# Mutating a nanobody against the chaperone FliS

The starting design was a 126-residue nanobody modelled against FliS, a flagellar secretion chaperone from Gammaproteobacteria. Every structure and outcome below was computed, and none comes from an experiment.

Target sequence: MYQSGASQYQKVNVTSEVLDADPHRLIQLLMEAALTRMAQAKGAIQRKDMQEKASLLGRVNEIIQTLKSSLDHTQGGELAGNLDRLYDYMIRRILEASGQNSTDMIDEVMGLMLEVKTGWDGIRQEYLESVHGTRPETDESASGRLSSSVSA

Starting nanobody: QVQLVESGGGLVQAGGSLRLSCAVSGRIFSIYAMGWFRQAPGKEREFVATIVFSDDITLYADSVKGRFTISRDTAKNMVFLQMNSLKIEDTALYYCAVITIKIVSYSGLGESNRYWGQGTQVTVSS

Backbone model:
Amino acid sequence: MYQSGASQYQKVNVTSEVLDADPHRLIQLLMEAALTRMAQAKGAIQRKDMQEKASLLGRVNEIIQTLKSSLDHTQGGELAGNLDRLYDYMIRRILEASGQNSTDMIDEVMGLMLEVKTGWDGIRQEYLESVHGTRPETDESASGRLSSSVSA
Amino acid sequence: QVQLVESGGGLVQAGGSLRLSCAVSGRIFSIYAMGWFRQAPGKEREFVATIVFSDDITLYADSVKGRFTISRDTAKNMVFLQMNSLKIEDTALYYCAVITIKIVSYSGLGESNRYWGQGTQVTVSS
Repeated sequence: MYQSGASQYQKVNVTSEVLDADPHRLIQLLMEAALTRMAQAKGAIQRKDMQEKASLLGRVNEIIQTLKSSLDHTQGGELAGNLDRLYDYMIRRILEASGQNSTDMIDEVMGLMLEVKTGWDGIRQEYLESVHGTRPETDESASGRLSSSVSA
Repeated sequence: QVQLVESGGGLVQAGGSLRLSCAVSGRIFSIYAMGWFRQAPGKEREFVATIVFSDDITLYADSVKGRFTISRDTAKNMVFLQMNSLKIEDTALYYCAVITIKIVSYSGLGESNRYWGQGTQVTVSS
């Protein structure tokens, strides 16, 4: 039965792609870091370590701002706008959670981030197929793609 | 436009060390990562290390783990590669890269780009 072999191949493939620092994986890593920092901040609140809590939640908000600043409103339209408003809400909620030492508010934001991450993770295989299915990039083949400055 | 300037390459004996630097200038509205790639003669360009901005997430190719360290100067938009215990197979043209990513939806990746410098040569001799 090829089912078990396909699972092993997919596991090896995913591991190799992490080492290539591809754009999809970089966003996964940011979301994972935000979730980790939020879990740690809940622990800091329980230990009453307010300095560590503030530092961790500050890092969470920096990550969310980075995700927000990467939105392409021109190409993404209403969907990018919805995600922008969601990130704005999450940032405000993290600030409220920090001010009130509320692990429930942190749990709420973690839930929202997990929903976003679930959607992002869901395109992992499609992304890998698009990169794997194209010819190996040469500088000449990639010349027609945008290589200029970044978006706001 | 975005300009990348690498420095710090040179000739070094096996077992030695070098430190590469990369400065990014020009207009950057959003960057997610800076990193190093290398290309040995007759081979394809390969990933070496990257550091993800907004958090200190670092990624390394297996061939350099434990020997190379990537770091950054957040205030100056600079990234560094400390290369220790250099081997002959580390000989390559080393490129700094800026990796930008656009997001179009909850599950949509927009265009992503890698911007390259001209490279700095690292040559490791026995």

Numbering runs sequentially along each chain, without an antibody scheme.

The nanobody lay across a largely helical surface. In CDR3, Ile99, Ile101 and Ile103 covered the target's Pro23, Leu26 and Ile27, while Leu109 met its Trp120 and Tyr127. In CDR2, Val52 and Ile57 rested on target Leu30, and Asp55 formed salt bridges with target Arg37 and Arg59. Framework Phe47 leaned on target Leu19 and Asp20.

Each round mutated the nanobody and compared it with the parent, the best design up to that point.

## Round 1: L109V+S112Y

L109V+S112Y was predicted to weaken binding sharply. In CDR3, Leu109 had reached target Trp120 and Tyr127, and Ser112 had sat against target Pro23. Valine may fall short of the aromatic rings, or tyrosine may crowd the proline, but the variant could not be placed reliably enough to tell.

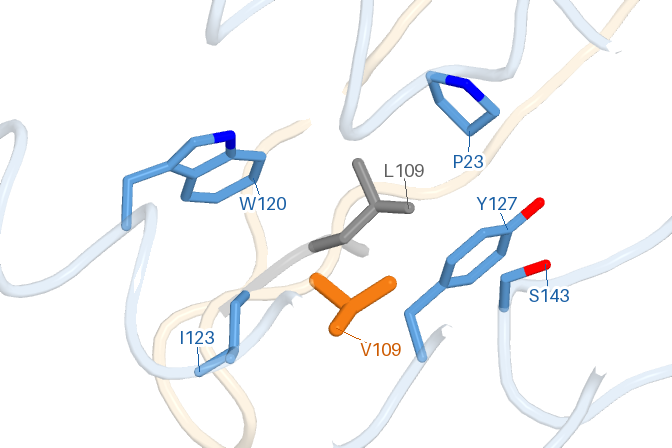
L109V near target Pro23, Trp120 and Tyr127, with the old side chain gray, the new one orange and target residues blue. Dashes in these pictures mark polar contacts in a single prediction; the text goes by what most predictions agree on, which may be fewer bonds.

## Round 2: S30G+Y106R

S30G+Y106R was predicted to improve binding greatly and became the parent. In CDR3, Arg106 kept tyrosine's contact with target Leu83 and its backbone hydrogen bond to target Trp120. Arginine's long hydrocarbon stem can lie against a leucine while its charge stays in water.

In CDR1, Gly30 only grazed the target, as serine had. The nanobody moved somewhat: its Ile31 gained target Ile27, Leu30 and Thr66, while its Tyr32 left target Thr66 and Ser70. Neither mutation can take sole credit.

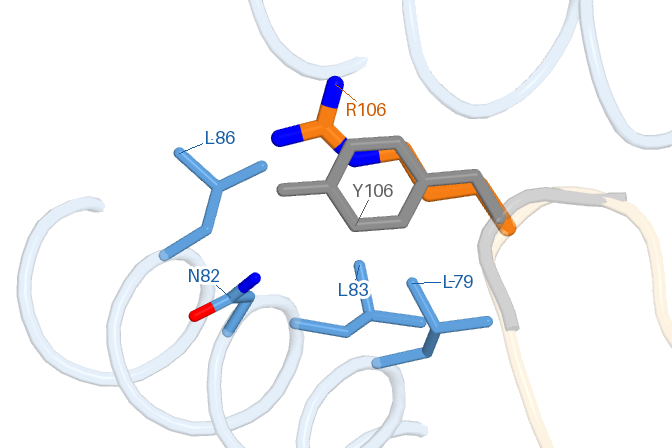
Y106R beside target Leu79, Asn82, Leu83 and Leu86.

## Round 3: R106F+L109I

R106F+L109I was far inferior by the score. Phe106 held no consistent contact where arginine had met target Leu83 and Trp120. Leu109 had by now spanned target Pro23, Trp120 and Tyr127, but isoleucine kept only Tyr127. The nanobody slid, and its Ile31 lost the recently gained contacts. Hydrophobicity alone apparently did not suffice.

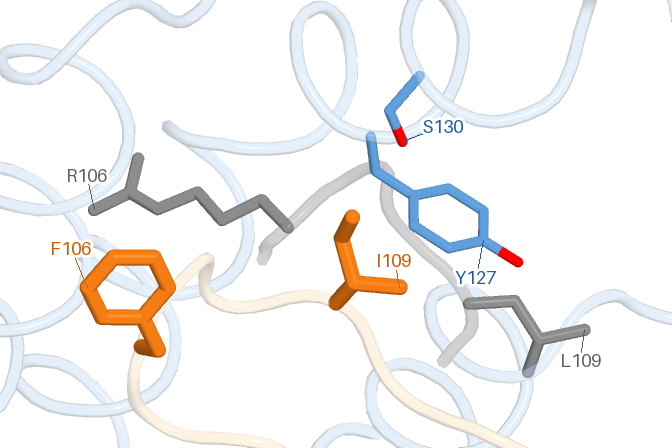
R106F+L109I with target Tyr127 and Ser130, the old binder overlaid on the new pose.

## Round 4: S105I+S107Y

S105I+S107Y was predicted to impair binding severely. Ser105 had touched target Leu79, and Ser107 had brushed target Gly119, Trp120 and Ile123. No dependable binding mode emerged, though two bulkier side chains may be more than this stretch of CDR3 can fit.

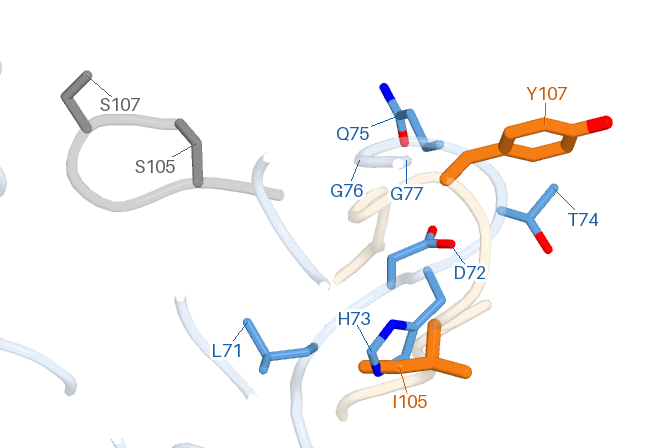
S105I+S107Y overlaid on the parent's pose, with target residues Leu71 to Gly77.

## Round 5: G30S+S54A

G30S+S54A was predicted to strengthen binding and was carried forward. In CDR2, Ser54 had hydrogen-bonded to target Thr66. Alanine gave up that bond but touched target Leu30 and Ile63 as well as Thr66, suggesting that a small nonpolar group suits this greasy spot.

The restored Ser30 made only glancing contact with target Ser69. The nanobody's Ile31 lost its contacts, while its Tyr32 settled against target Leu26 and Ile27 and hydrogen-bonded to the Leu26 backbone. Either mutation could have contributed.

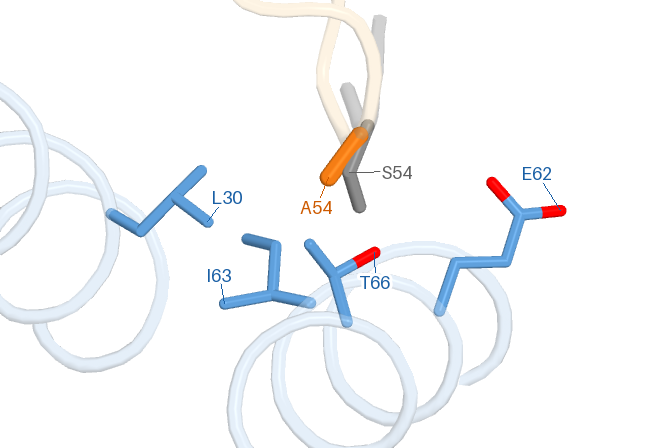
S54A among target Leu30, Glu62, Ile63 and Thr66.

## Round 6: K102R+L109H

Binding was predicted to weaken greatly with K102R+L109H. Arg102 turned lysine's contact with target Asp72 into a salt bridge. The more polar His109, however, abandoned target Pro23, Trp120 and Tyr127 for a hydrogen bond to target Ser130, and the nanobody docked differently. The new polar bonds seemingly could not repay the lost hydrophobic burial.

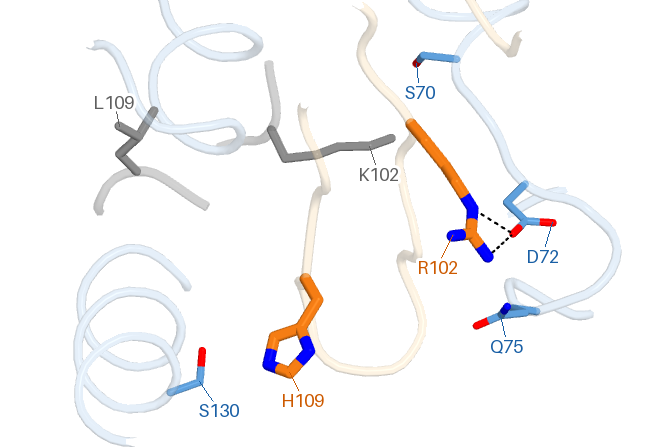
K102R+L109H with target Ser70, Asp72, Gln75 and Ser130, the old binder overlaid on the new pose.

## Round 7: I101V+G108P

By the score, I101V+G108P was much inferior. In a changed orientation, the shorter Val101 kept target Leu26 and Ile27 but traded Pro23 for Leu30. Gly108 had skimmed target Trp120 and Ile123, whereas proline skimmed Tyr127. Proline restricts the backbone far more than glycine and may have reshaped CDR3.

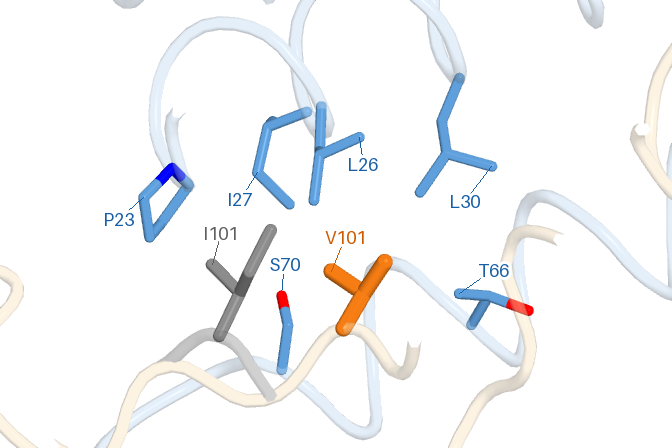
I101V near target Pro23, Leu26, Ile27 and Leu30.

## Round 8: G110L+N113E

G110L+N113E was predicted to impair binding heavily. Gly110 had only brushed target Gln75, and Asn113 had no lasting contact. The variant's position was uncertain, so contacts do not explain the loss, although CDR3 may need glycine's flexibility here.

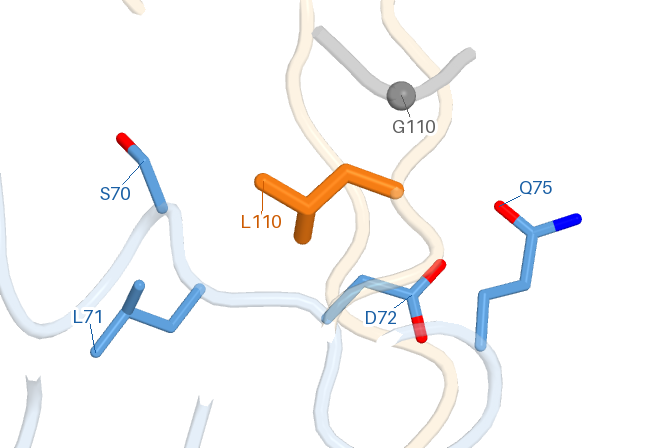
G110L overlaid on the parent's pose, near target Ser70, Leu71, Asp72 and Gln75.

## Round 9: R106F+L109H

A large predicted weakening of binding followed R106F+L109H. Arg106 had touched only target Leu83 in this parent, and phenylalanine added target Leu79, Gly119 and Trp120. Yet the nanobody sat differently, with His109 hydrogen-bonded to target Arg135, away from leucine's hydrophobic patch. Richer contacts at one position did not make a better interface.

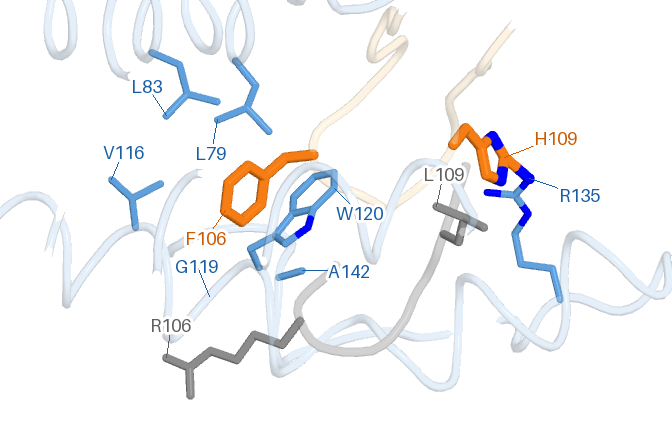
R106F+L109H with target Leu79, Leu83, Trp120 and Arg135, the old binder overlaid on the new pose.

## Round 10: L109H+N113E

L109H+N113E proved far inferior by the score. It replaced the leucine lying on target Pro23, Trp120 and Tyr127 and added a charge at a position with no regular contact. Losing leucine is a plausible cause, but no reliable placement was found, and N113E had also appeared in a poor variant without it.

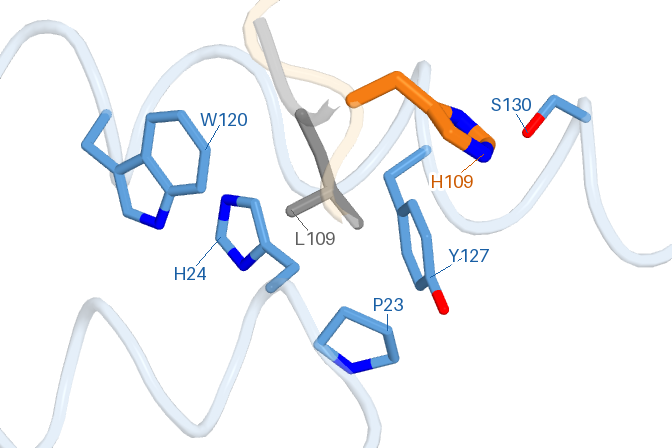
L109H near target Pro23, His24, Trp120 and Tyr127.

## Round 11: V52L+R106F

V52L+R106F was predicted to weaken binding substantially. Leu52 extended valine's contact with target Leu30 to Leu26 and Leu29. Phe106 kept target Leu83 and added Leu86, Val116 and a backbone hydrogen bond to Trp120.

The nanobody shifted, however. Its Val104 gained a backbone bond to target Ala80, but its Ala54 left target Leu30, and its Tyr32 and Arg114 lost hydrogen bonds to target Leu26 and Asp20, respectively. The extra bulk may have displaced these other contacts.

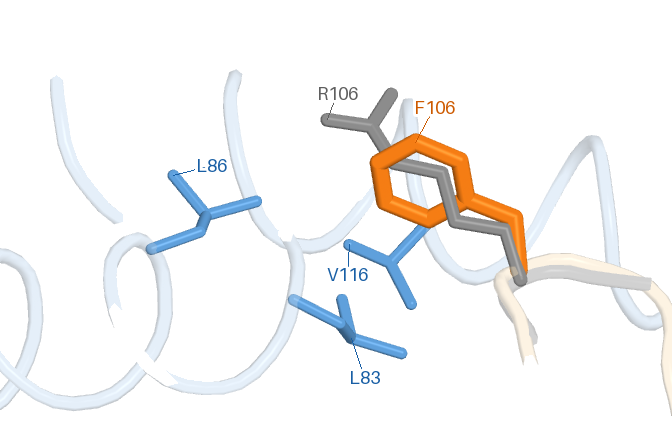
R106F beside target Leu83, Leu86 and Val116.

## Round 12: I101V+R106F

For I101V+R106F, the prediction was badly impaired binding. The nanobody adopted another orientation, in which Val101 lost target Pro23 and Leu26, kept Ile27 and picked up Leu30. Phe106 lay on target Tyr127, whereas arginine had been on Leu83. As in round 7, valine missed Pro23, hinting that isoleucine's extra carbon helps seat the loop.

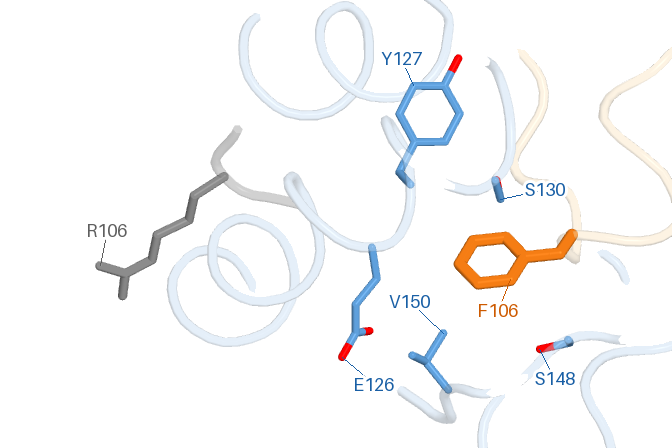
R106F with target Glu126, Tyr127 and Ser130, the old binder overlaid on the new pose.

## Round 13: V104P+L109H

V104P+L109H was predicted to weaken binding drastically. Val104 had rested on target Gln75 and Gly76, just after the backbone hydrogen bonds from the nanobody's Ile103 to target Ser70 and Asp72. Proline could distort that pairing, while histidine again displaced the leucine facing target Trp120. The modelled complex was too uncertain to confirm either idea.

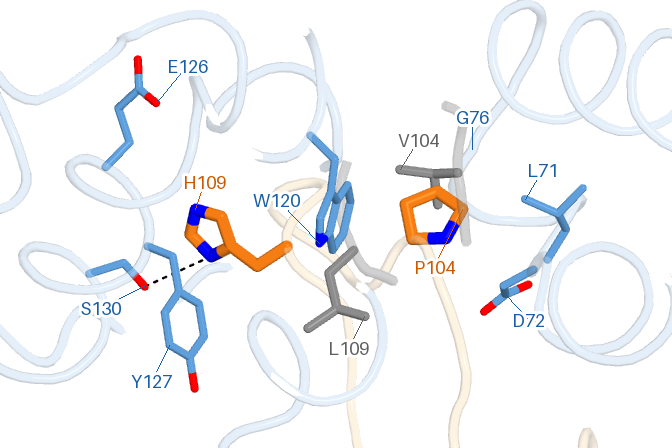
V104P+L109H with target Asp72, Gly76, Trp120 and Tyr127.

## Round 14: D55Y+S107N

The score placed D55Y+S107N as far inferior to the parent. Asp55 had paired with target Arg37 and Arg59 and touched Ile63, and neutral tyrosine cannot form those salt bridges. Asn107 enlarged a serine that lightly touched target Gly119, Trp120 and Ile123. The lost charge is a reasonable suspect, though no trustworthy pose emerged.

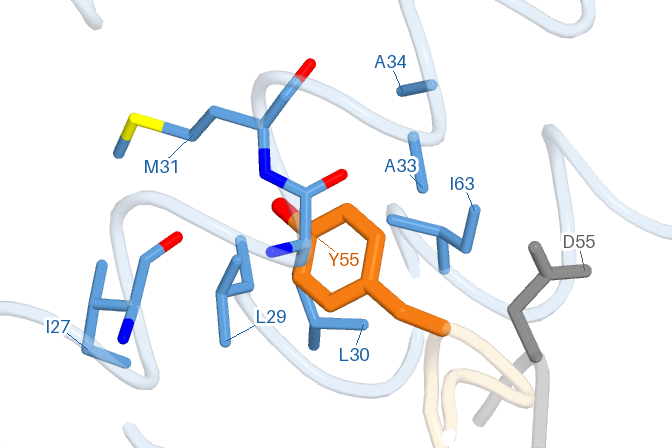
D55Y overlaid on the parent's pose, near target Leu30, Ala33 and Ile63.

## Round 15: I28L+L109G

I28L+L109G was predicted to impair binding greatly. Position 28 in CDR1 had no persistent contact with either side chain. Gly109 gave up target Pro23 and Trp120 and merely grazed Tyr127, and the nanobody docked in another way. Removing leucine's side chain is the likelier cause, although it was not tested alone.

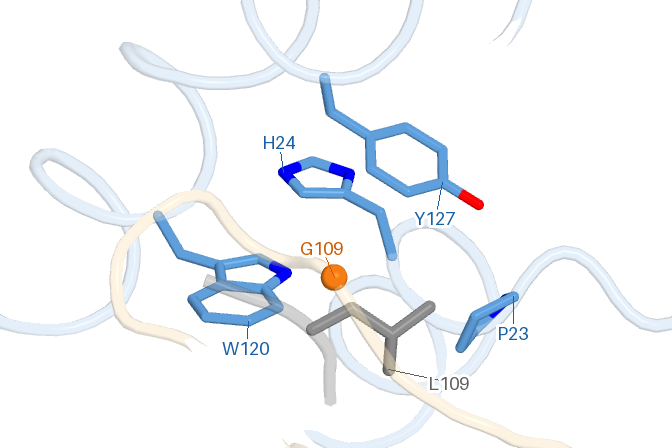
L109G near target Pro23, His24, Trp120 and Tyr127.

## Round 16: L59V+G108L

With L59V+G108L, predicted binding was much weaker. In CDR2, Leu59 had lightly touched target Leu29, whereas valine met target Val14 and Thr15. Leu108 pressed against target Leu79 and Trp120, where glycine had skimmed Trp120 and Ile123. These contacts belonged to a different binding mode, perhaps because the parent's arrangement left little room at position 108.

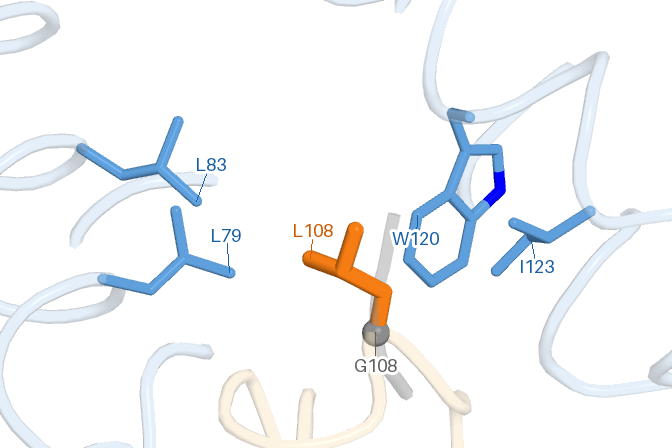
G108L among target Leu79, Leu83, Trp120 and Ile123.

## What FliS wants from a binder

The best design came from round 5 and differed from the start only by S54A+Y106R. It was predicted to bind far more strongly, with moderate confidence in the modelled interface.

Final nanobody: QVQLVESGGGLVQAGGSLRLSCAVSGRIFSIYAMGWFRQAPGKEREFVATIVFADDITLYADSVKGRFTISRDTAKNMVFLQMNSLKIEDTALYYCAVITIKIVSRSGLGESNRYWGQGTQVTVSS

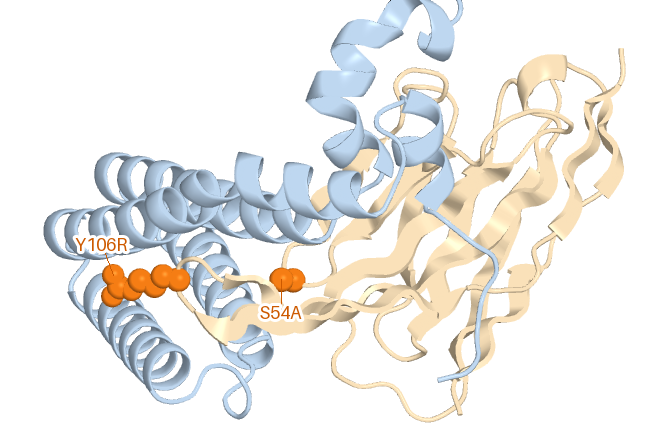
The final complex, with FliS pale blue, the nanobody pale orange and the side chains of S54A+Y106R as orange spheres.

The predictions favor hydrophobic cover for target Pro23, Leu26, Ile27 and Leu30, supplied by the nanobody's Tyr32, Val52, Ile57, Ile99, Ile101 and Ile103, with a small nonpolar residue at 54. They also favor Leu109 against target Trp120 and Tyr127, and Arg106 beside target Leu83. The main polar anchors to keep are Asp55, between target Arg37 and Arg59, and the backbone bonds from Ile103 to target Ser70 and Asp72.

Because mutations came in pairs, the warnings for individual nanobody positions are inferences. The predictions argue against valine, isoleucine, histidine or glycine at 109, phenylalanine at 106, valine at 101 and losing the charge at 55. They also discourage proline within CDR3 and extra bulk at its small residues 105, 107, 108, 110 and 112. Above all, they favor close-fitting side chains that preserve the overall seating, since new local contacts often came at the expense of the wider interface.